Mutations at a nanobody interface with a Musca galectin

The target was a galectin from Musca, or possibly one domain of it. The binding site consisted mostly of loops bearing aromatic and acidic side chains, and the binder was a 112-residue nanobody. All structures and effects described here were computed rather than measured.

Target sequence: MPPIAYTTNIVPNVLQKGDKIRIKGILDDNAQEFSINFVNEICKNPDFITYHFKWLLDERVIVENYKDNGSWVDHQEQDYDSLDGSIFELEFAFQDDVIDVYKIFDNKPNRITTYEPYFELSEIKAIQVWGDVKKISELTFKYA

Starting binder sequence: EVQLVESGGGLVQAGGSLRLSCVASGITIGNAILAWYRQPPGNERDWVATIKKERIAYADSVKGRFTVSRDNAKNTLYLQMNSLEPEDTATYYCWDVRRRIWGQGTLVTVSS

Computed backbone of the complex, before any changes:
């Protein structure tokens, strides 16, 4: 079982409408995939995950899901191009009913997807990064 | 107070059908995100299906055999189970996803 590449708690605040989280990282050589989980419990393998975002780089697919009581409930896929190079920069913008996901390139956002979570934003307690990520170079919380 | 009460369980032969009900009180079921779970004897609870508005997701093991629906007038969630197999034997629970409230469960036994 691979280790978590990076994790951080969402403290002292809870996420609310208008908040944004920007994550910039460097992928492993020949990275195949990575994922970002917005989890409802501070532990490695939580039973509740508000939002699972996975980028299958070689397959050119974005996978979205959430975890309810230990089960992955609503697997969704969409086609989306791979990254040029080894750097990713993503921004998650939190609204009442949706999470908007942007890819940042040359300091310009391009929307990748919009996800309708089943849980409330206030249930998100931590962020986990999994997969072929060498390191996280920047993480920014932008409070509304 | 929010309550979920399951009913409709019983003994049924393999290949048969059964319809479970989950009656809600203290909430309006049309606005809730609800799920069915089941707990086979001696095992952990397994996810069966989740409904949010018109969108329904099913576990692979029940797709095509089970159907979720609701009746807003009766504030009731239903699970229609067709082509039942002995492996479907379990206590079935209704679950309010956001409030994290379980019902008491209803037992389904599928005999060969």
């Amino acid at each position: 079982m691979p280790p978590i590449a990076y994790t951080t708690n969402i403290v002292p605040n809870v996420l609310q409408k208008g908040d944004k989280i920007r994550i910039k990282g460097i992928l492993d050589d020949n990275a195949q995939e990575f994922s970002i989980n917005f989890v409802n419990e501070i532990c490695k393998n939580p039973d509740f995950i508000t939002y699972h975002f996975k980028w299958l780089l070689d397959e050119r697919v974005i996978v979205e899901n959430y975890k309810d009581n230990g089960s992955w409930v609503d697997h969704q896929e969409q086609d989306y191009d791979s990254l040029d190079g080894s750097i990713f920069e993503l921004e998650f913008a939190f609204q009442d009913d949706v999470i908007d996901v942007y890819k940042i390139f040359d300091n310009k956002p391009n929307r990748i997807t919009t996800y309708e979570p089943y849980f409330e934003l206030s249930e998100i307690k931590a962020i986990q990064v999994w997969g072929d990520v060498k390191k996280i170079s920047e993480l920014t919380f932008k409070y509304a | 107070e929010v309550q979920l009460v399951e009913s409709g369980g019983g003994l049924v032969q393999a290949g048969g059908s059964l319809r479970l009900s989950c009656v809600a009180s203290g909430i309006t079921i049309g606005n809730a995100i609800l799920a069915w779970y089941r707990q086979p004897p001696g095992n952990e609870r397994d996810w069966v299906a989740t409904i949010k508005k018109e969108r329904i997701a099913y576990a692979d093991s029940v797709k095509g055999r089970f159907t979720v629906s609701r009746d807003n007038a009766k504030n009731t969630l239903y699970l229609q189970m067709n082509s039942l197999e002995p492996e479907d034997t379990a206590t079935y629970y209704c679950w309010d996803v956001r409030r994290r409230i379980w019902g008491q469960g209803t037992l389904v036994t599928v005999s060969s």

Numbering ran sequentially along each chain, without an antibody scheme. Initially, binder Ile33 (CDR1) and Thr50, Lys52 and Arg55 (CDR2) gathered around target Tyr118. Framework Tyr37 contacted target Asp68 and Asn69, while framework Trp47 lay against target Ser71 and Val73. In CDR3, Trp95, Val97, Arg98 and Arg100 reached target Phe48, Asp68, Tyr118, Phe119, Glu120 and Glu123.

1. With W95F engineered into CDR3, the binder was predicted to be a far looser partner than the starting design. Trp95 had rested against target Phe48 and hydrogen-bonded to target Asp68. The variant could not be placed reliably, suggesting that a smaller ring without the indole NH was an inadequate substitute.

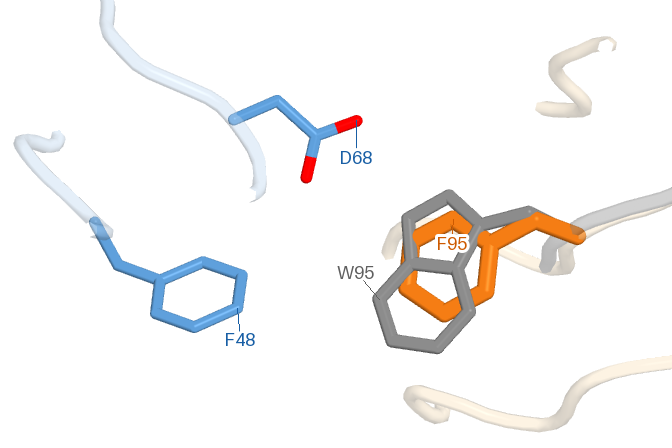
W95F laid onto the earlier pose, with the old side chain gray, the new one orange, and target Phe48 and Asp68 blue. Here and below, any dashes link polar atoms that lie close in one sampled model; the description keeps to bonds found in a majority of the models.

2. With I33W+R100K included, the binder was expected to fall far short of the running best. Ile33 had contacted target Tyr118, while Arg100 had lain against target Phe48 and formed a salt bridge with Glu123. No dependable complex emerged. Added bulk at 33 or loss of the flat guanidinium group at 100 could have been responsible.

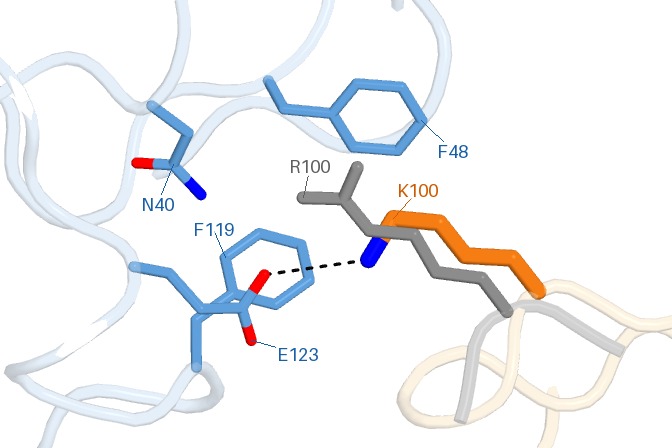
R100K with target Asn40, Phe48, Phe119 and Glu123.

3. The R98H+R100W variant, modelled with the target, appeared to be a much weaker binder. The two CDR3 arginines had paired with target Glu120 and Glu123, and Arg98 had also hydrogen-bonded to the backbone of target Tyr118. Removing both charges probably suited this acidic patch poorly, although the new geometry was uncertain.

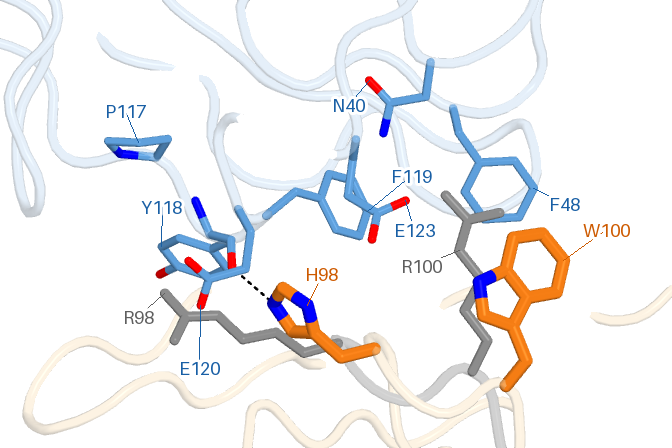
R98H+R100W with target Phe48, Tyr118, Glu120 and Glu123.

4. Versus the running best, R55Y+R100Y was predicted to bind far worse. Arg55 had formed a salt bridge with target Asp74 and a hydrogen bond with Tyr118. Neutral tyrosines could replace neither that ion pair nor the one made by binder Arg100, which may explain why no clear binding mode was found.

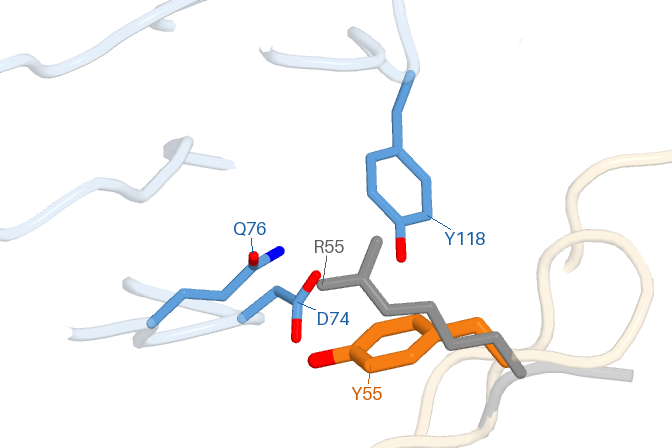
R55Y laid onto the earlier pose, beside target Asp74, Gln76 and Tyr118.

5. Predicted affinity for the K52R+R55K variant went up. Like the lysine before it, Arg52 contacted target Tyr118 and hydrogen-bonded to the Pro117 backbone, but it added packing and a salt bridge with target Glu116. Lys55 kept neither of the bonds made by Arg55. Binder Trp95 gained contact with target Asn69, while binder Thr50 left Tyr118. The new ion pair plausibly outweighed the losses, though neither mutation was tested alone. Both were carried forward.

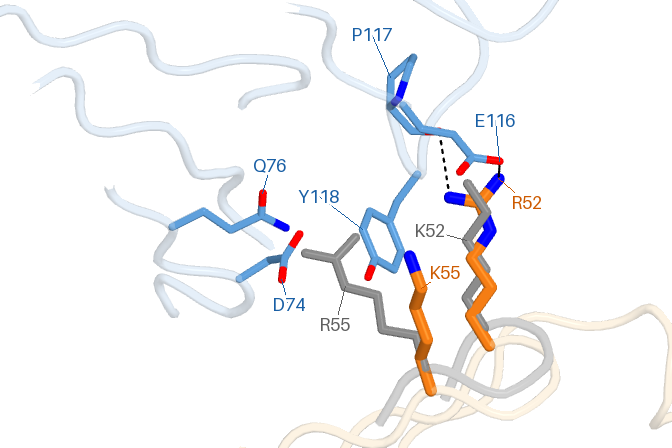
K52R+R55K with target Asp74, Glu116, Pro117 and Tyr118.

6. Swapped into the running best, I33L+R100G severely impaired predicted binding. Leucine kept a hydrophobic group at the position facing target Tyr118, but glycine left no side chain for target Phe48 or Glu123. The glycine seemed the likelier cause, but the mutations were not separated and the complex was poorly defined.

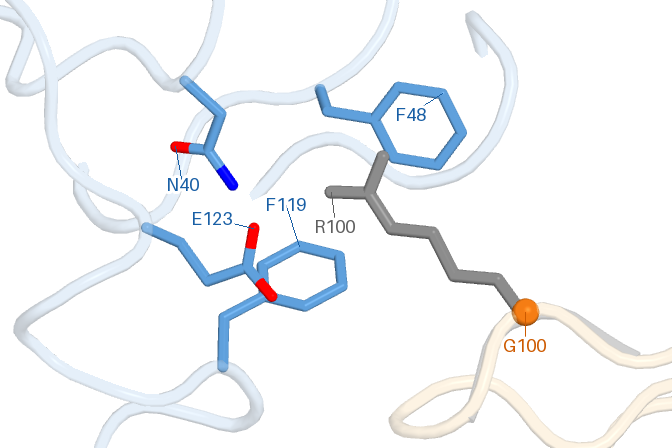
R100G laid onto the earlier pose, near target Phe48, Phe119 and Glu123.

7. Engineering in I33D+R52K+R100N gave the target a far looser predicted partner. Aspartate put a negative charge where Ile33 had met target Tyr118, lysine replaced the arginine that reached target Glu116, and asparagine removed the charge facing target Glu123. Without a trustworthy arrangement to inspect, all three remained possible causes.

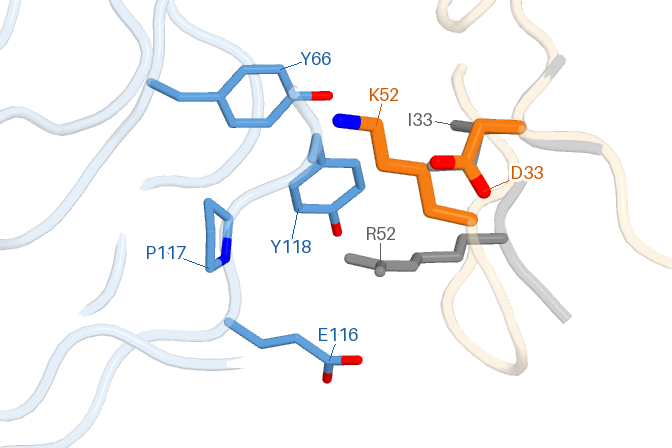
I33D+R52K laid onto the earlier pose, near target Tyr66, Glu116, Pro117 and Tyr118.

8. Carrying R52Y+R98N, the binder was expected to underperform the running best by a wide margin. The arginines had formed salt bridges with target Glu116 and Glu120, on either side of Tyr118. Neutral replacements presumably loosened the hold on this loop, though the variant's contacts could not be established.

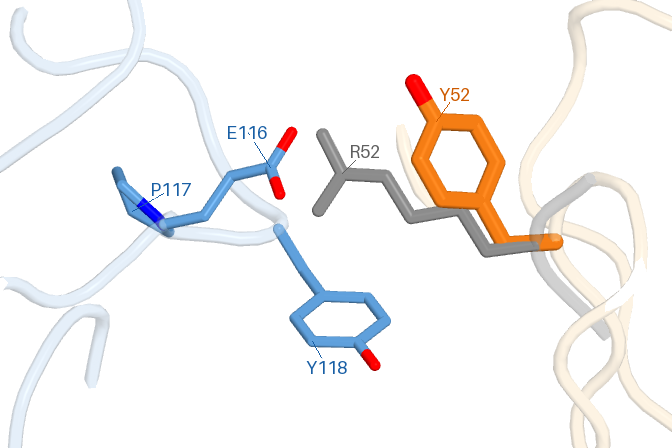
R52Y laid onto the earlier pose, beside target Glu116, Pro117 and Tyr118.

9. In the modelled complex, R52L+W95Q seemed a far weaker binder. Leucine could not reproduce the polar bonds from Arg52 to target Glu116 and Pro117, and glutamine lacked the ring that had covered target Phe48 and Asn69. The binder's placement was uncertain, perhaps because CDR2 and CDR3 were disturbed together.

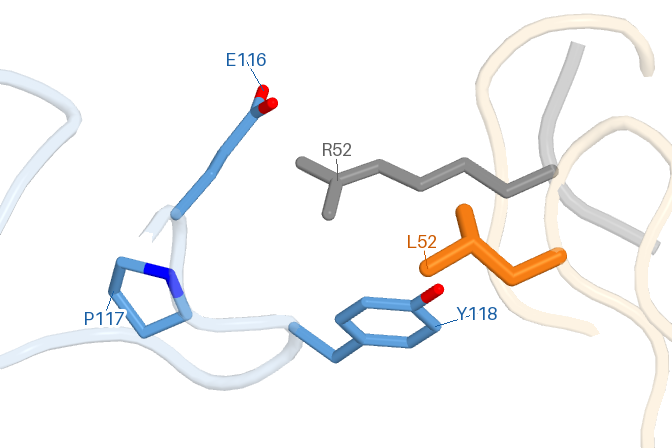
R52L with target Glu116, Pro117 and Tyr118.

10. Compared with the running best, A57Y+V97I+R98Q was computed to bind much worse. Ala57 in CDR2 had only grazed target Val73, Val97 had sat against target Phe119, and Arg98 had paired with target Glu120. No convincing complex resulted, leaving both crowding by the larger residues and loss of charge as possible explanations.

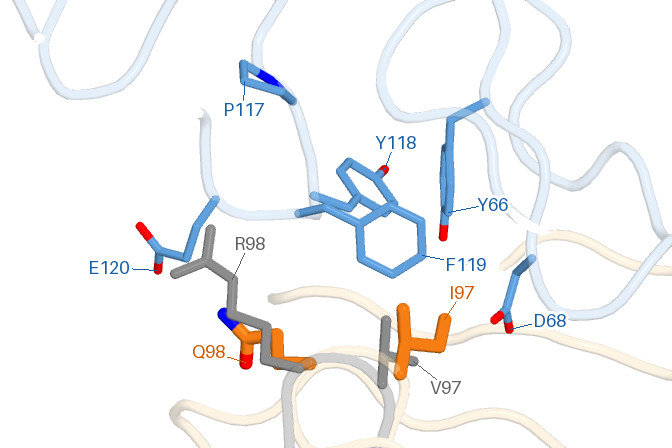
V97I+R98Q with target Asp68, Tyr118, Phe119 and Glu120.

11. Predicted affinity for A57V+R98L went down. Val57 merely brushed target Val73, Asp74 and Tyr118. Leu98 settled against target Phe119 but gave up the salt bridge to Glu120 and the hydrogen bond to the Tyr118 backbone. Hydrophobic contact apparently did not make up for those polar bonds.

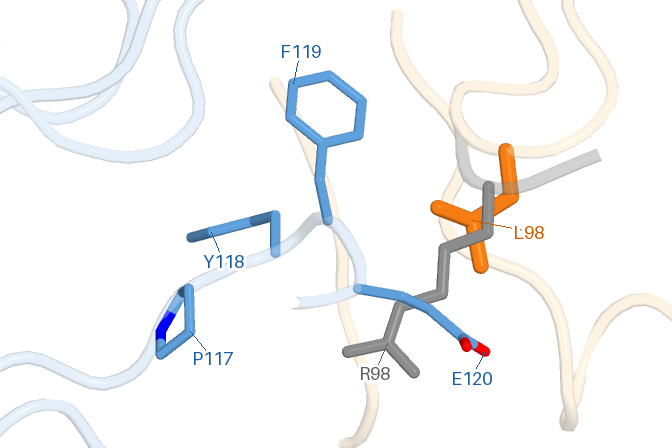
R98L with target Pro117, Tyr118, Phe119 and Glu120.

12. Introduced into the running best, I33P impaired modelled binding. Pro33 still lay against target Tyr118, and binder Thr50 regained contact with it. However, binder Arg52 lost its hydrogen bond to the target Pro117 backbone, and binder Trp95 lost contact with target Asn69. The cost in this background may therefore have been indirect, with the rigid proline shifting other residues.

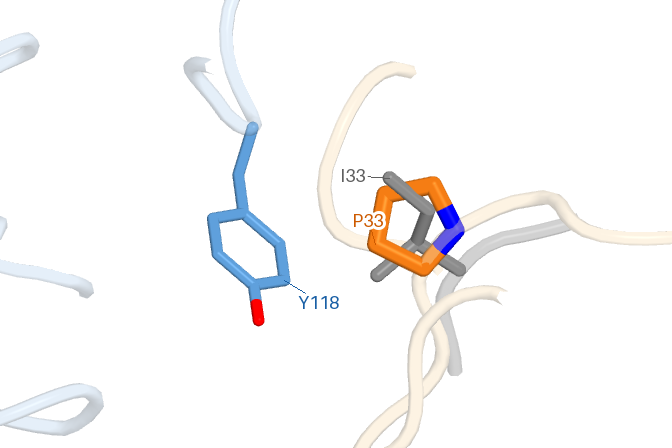
I33P with target Tyr118.

13. With R52F built in, the binder was predicted to be a much looser partner. Phe52 kept contact with target Tyr118 but lost the arginine's interactions with Glu116 and Pro117. Binder Lys55 gained contact with Tyr118, while framework Tyr37 and Trp102 no longer packed against target Asn69. In this setting, aromatic contact seemed insufficient to offset the losses.

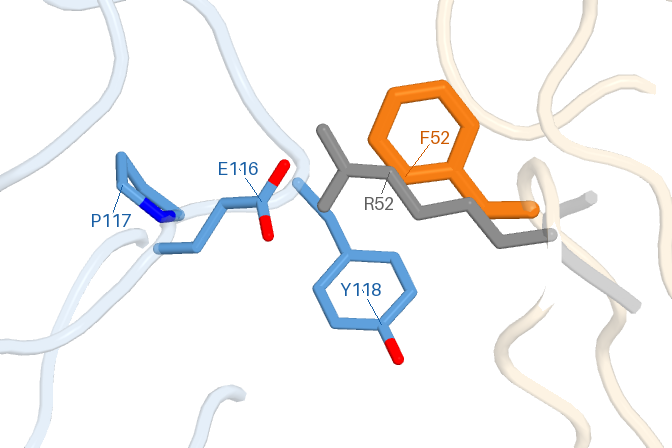
R52F with target Glu116, Pro117 and Tyr118.

14. With A57N included, the binder was expected to outbind the running best. Whereas alanine had scarcely reached target Val73, Asn57 hydrogen-bonded to target Tyr118, and binder Thr50 gained contact with Val73. The small amide probably helped by supplying a polar partner that alanine and valine could not. A57N was carried forward alongside K52R+R55K.

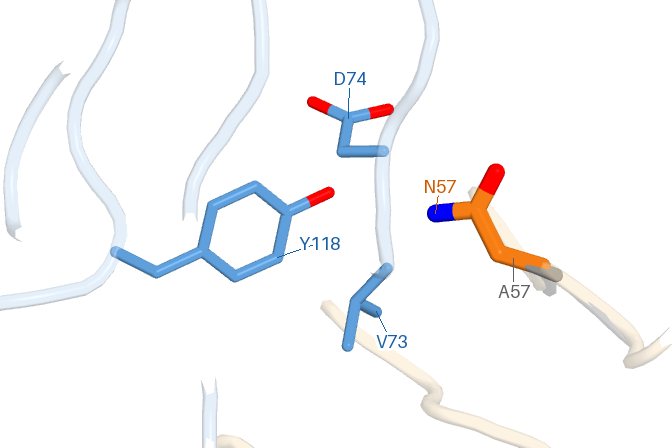
A57N with target Val73, Asp74 and Tyr118.

15. The I33P variant, modelled now with Asn57 present, seemed about equal to the running best as a binder. Pro33 only skimmed target Tyr118, where isoleucine had packed against it. The hydrogen bond from binder Asn57 may have made that packing less important. The running best was unchanged.

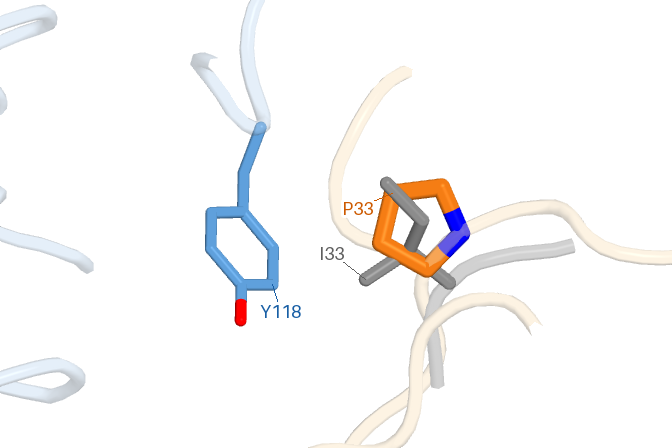
I33P beside target Tyr118.

16. Versus the running best, T28S+I33P+R52F was predicted to bind better. Neither threonine nor serine at CDR1 position 28 made a lasting target contact, and Pro33 preserved the packing against target Tyr118. Phe52 lay against both target Glu116 and Tyr118, without the arginine's salt bridge or backbone hydrogen bonds. These contacts did not explain the gain, and no single mutation could be credited. All three were retained.

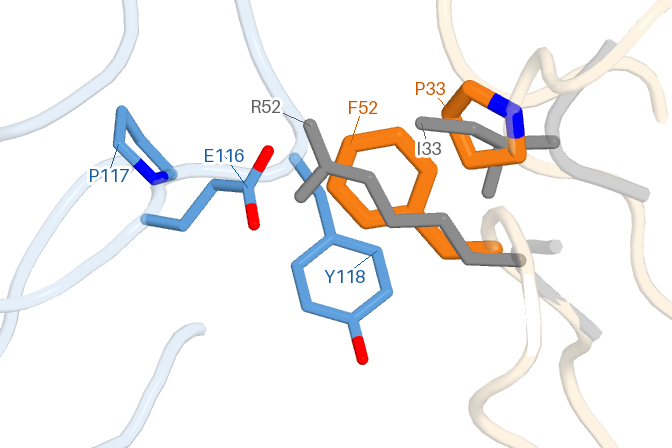
I33P+R52F with target Glu116, Pro117 and Tyr118.

The overall best design carried T28S+I33P+K52F+R55K+A57N relative to the start. It was predicted to bind far better than the starting design, with a confidently modelled interface.

Final binder sequence: EVQLVESGGGLVQAGGSLRLSCVASGISIGNAPLAWYRQPPGNERDWVATIFKEKINYADSVKGRFTVSRDNAKNTLYLQMNSLEPEDTATYYCWDVRRRIWGQGTLVTVSS

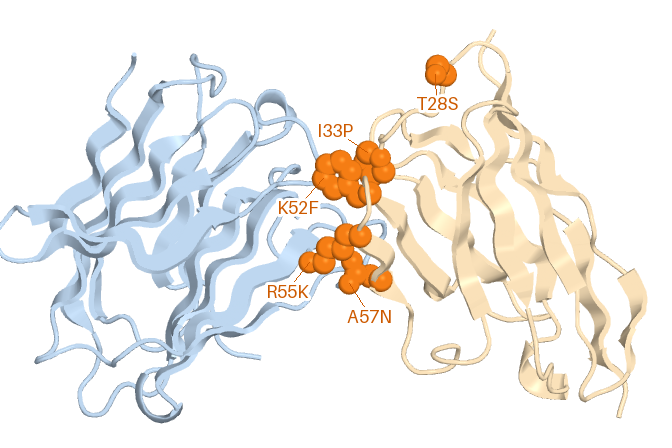
The final complex, with the target pale blue, the binder pale orange, and side chains differing from the start as orange spheres.

The predictions favored a binder that surrounded target Tyr118 and matched nearby carboxylates with positive charges. In the final design, binder Pro33, Thr50 and Phe52 packed against Tyr118, and Asn57 hydrogen-bonded to both it and target Asp74. That small amide was the only gain isolated by a single mutation. Binder Lys53 and Lys55 formed salt bridges with target Glu116 and Asp74, respectively, so Lys53 may have taken over the charge pairing of Arg52.

Elsewhere on the binder, the predictions favored keeping tryptophan at 95 for target Phe48 and Asp68, and arginines at 98 and 100 for target Glu120 and Glu123. Every variant that replaced one of these fared worse, although the arginines were never mutated alone. Binder Val97 and framework Tyr37, Trp47 and Trp102 supplied further contacts whose individual importance was untested.

The changes to avoid, on these predictions, were shrinking Trp95 and replacing Arg98 or Arg100. Proline at 33 and phenylalanine at 52 depended on context: each lowered predicted binding alone before Asn57 was introduced, yet the two were favored together in the presence of Asn57 and Ser28.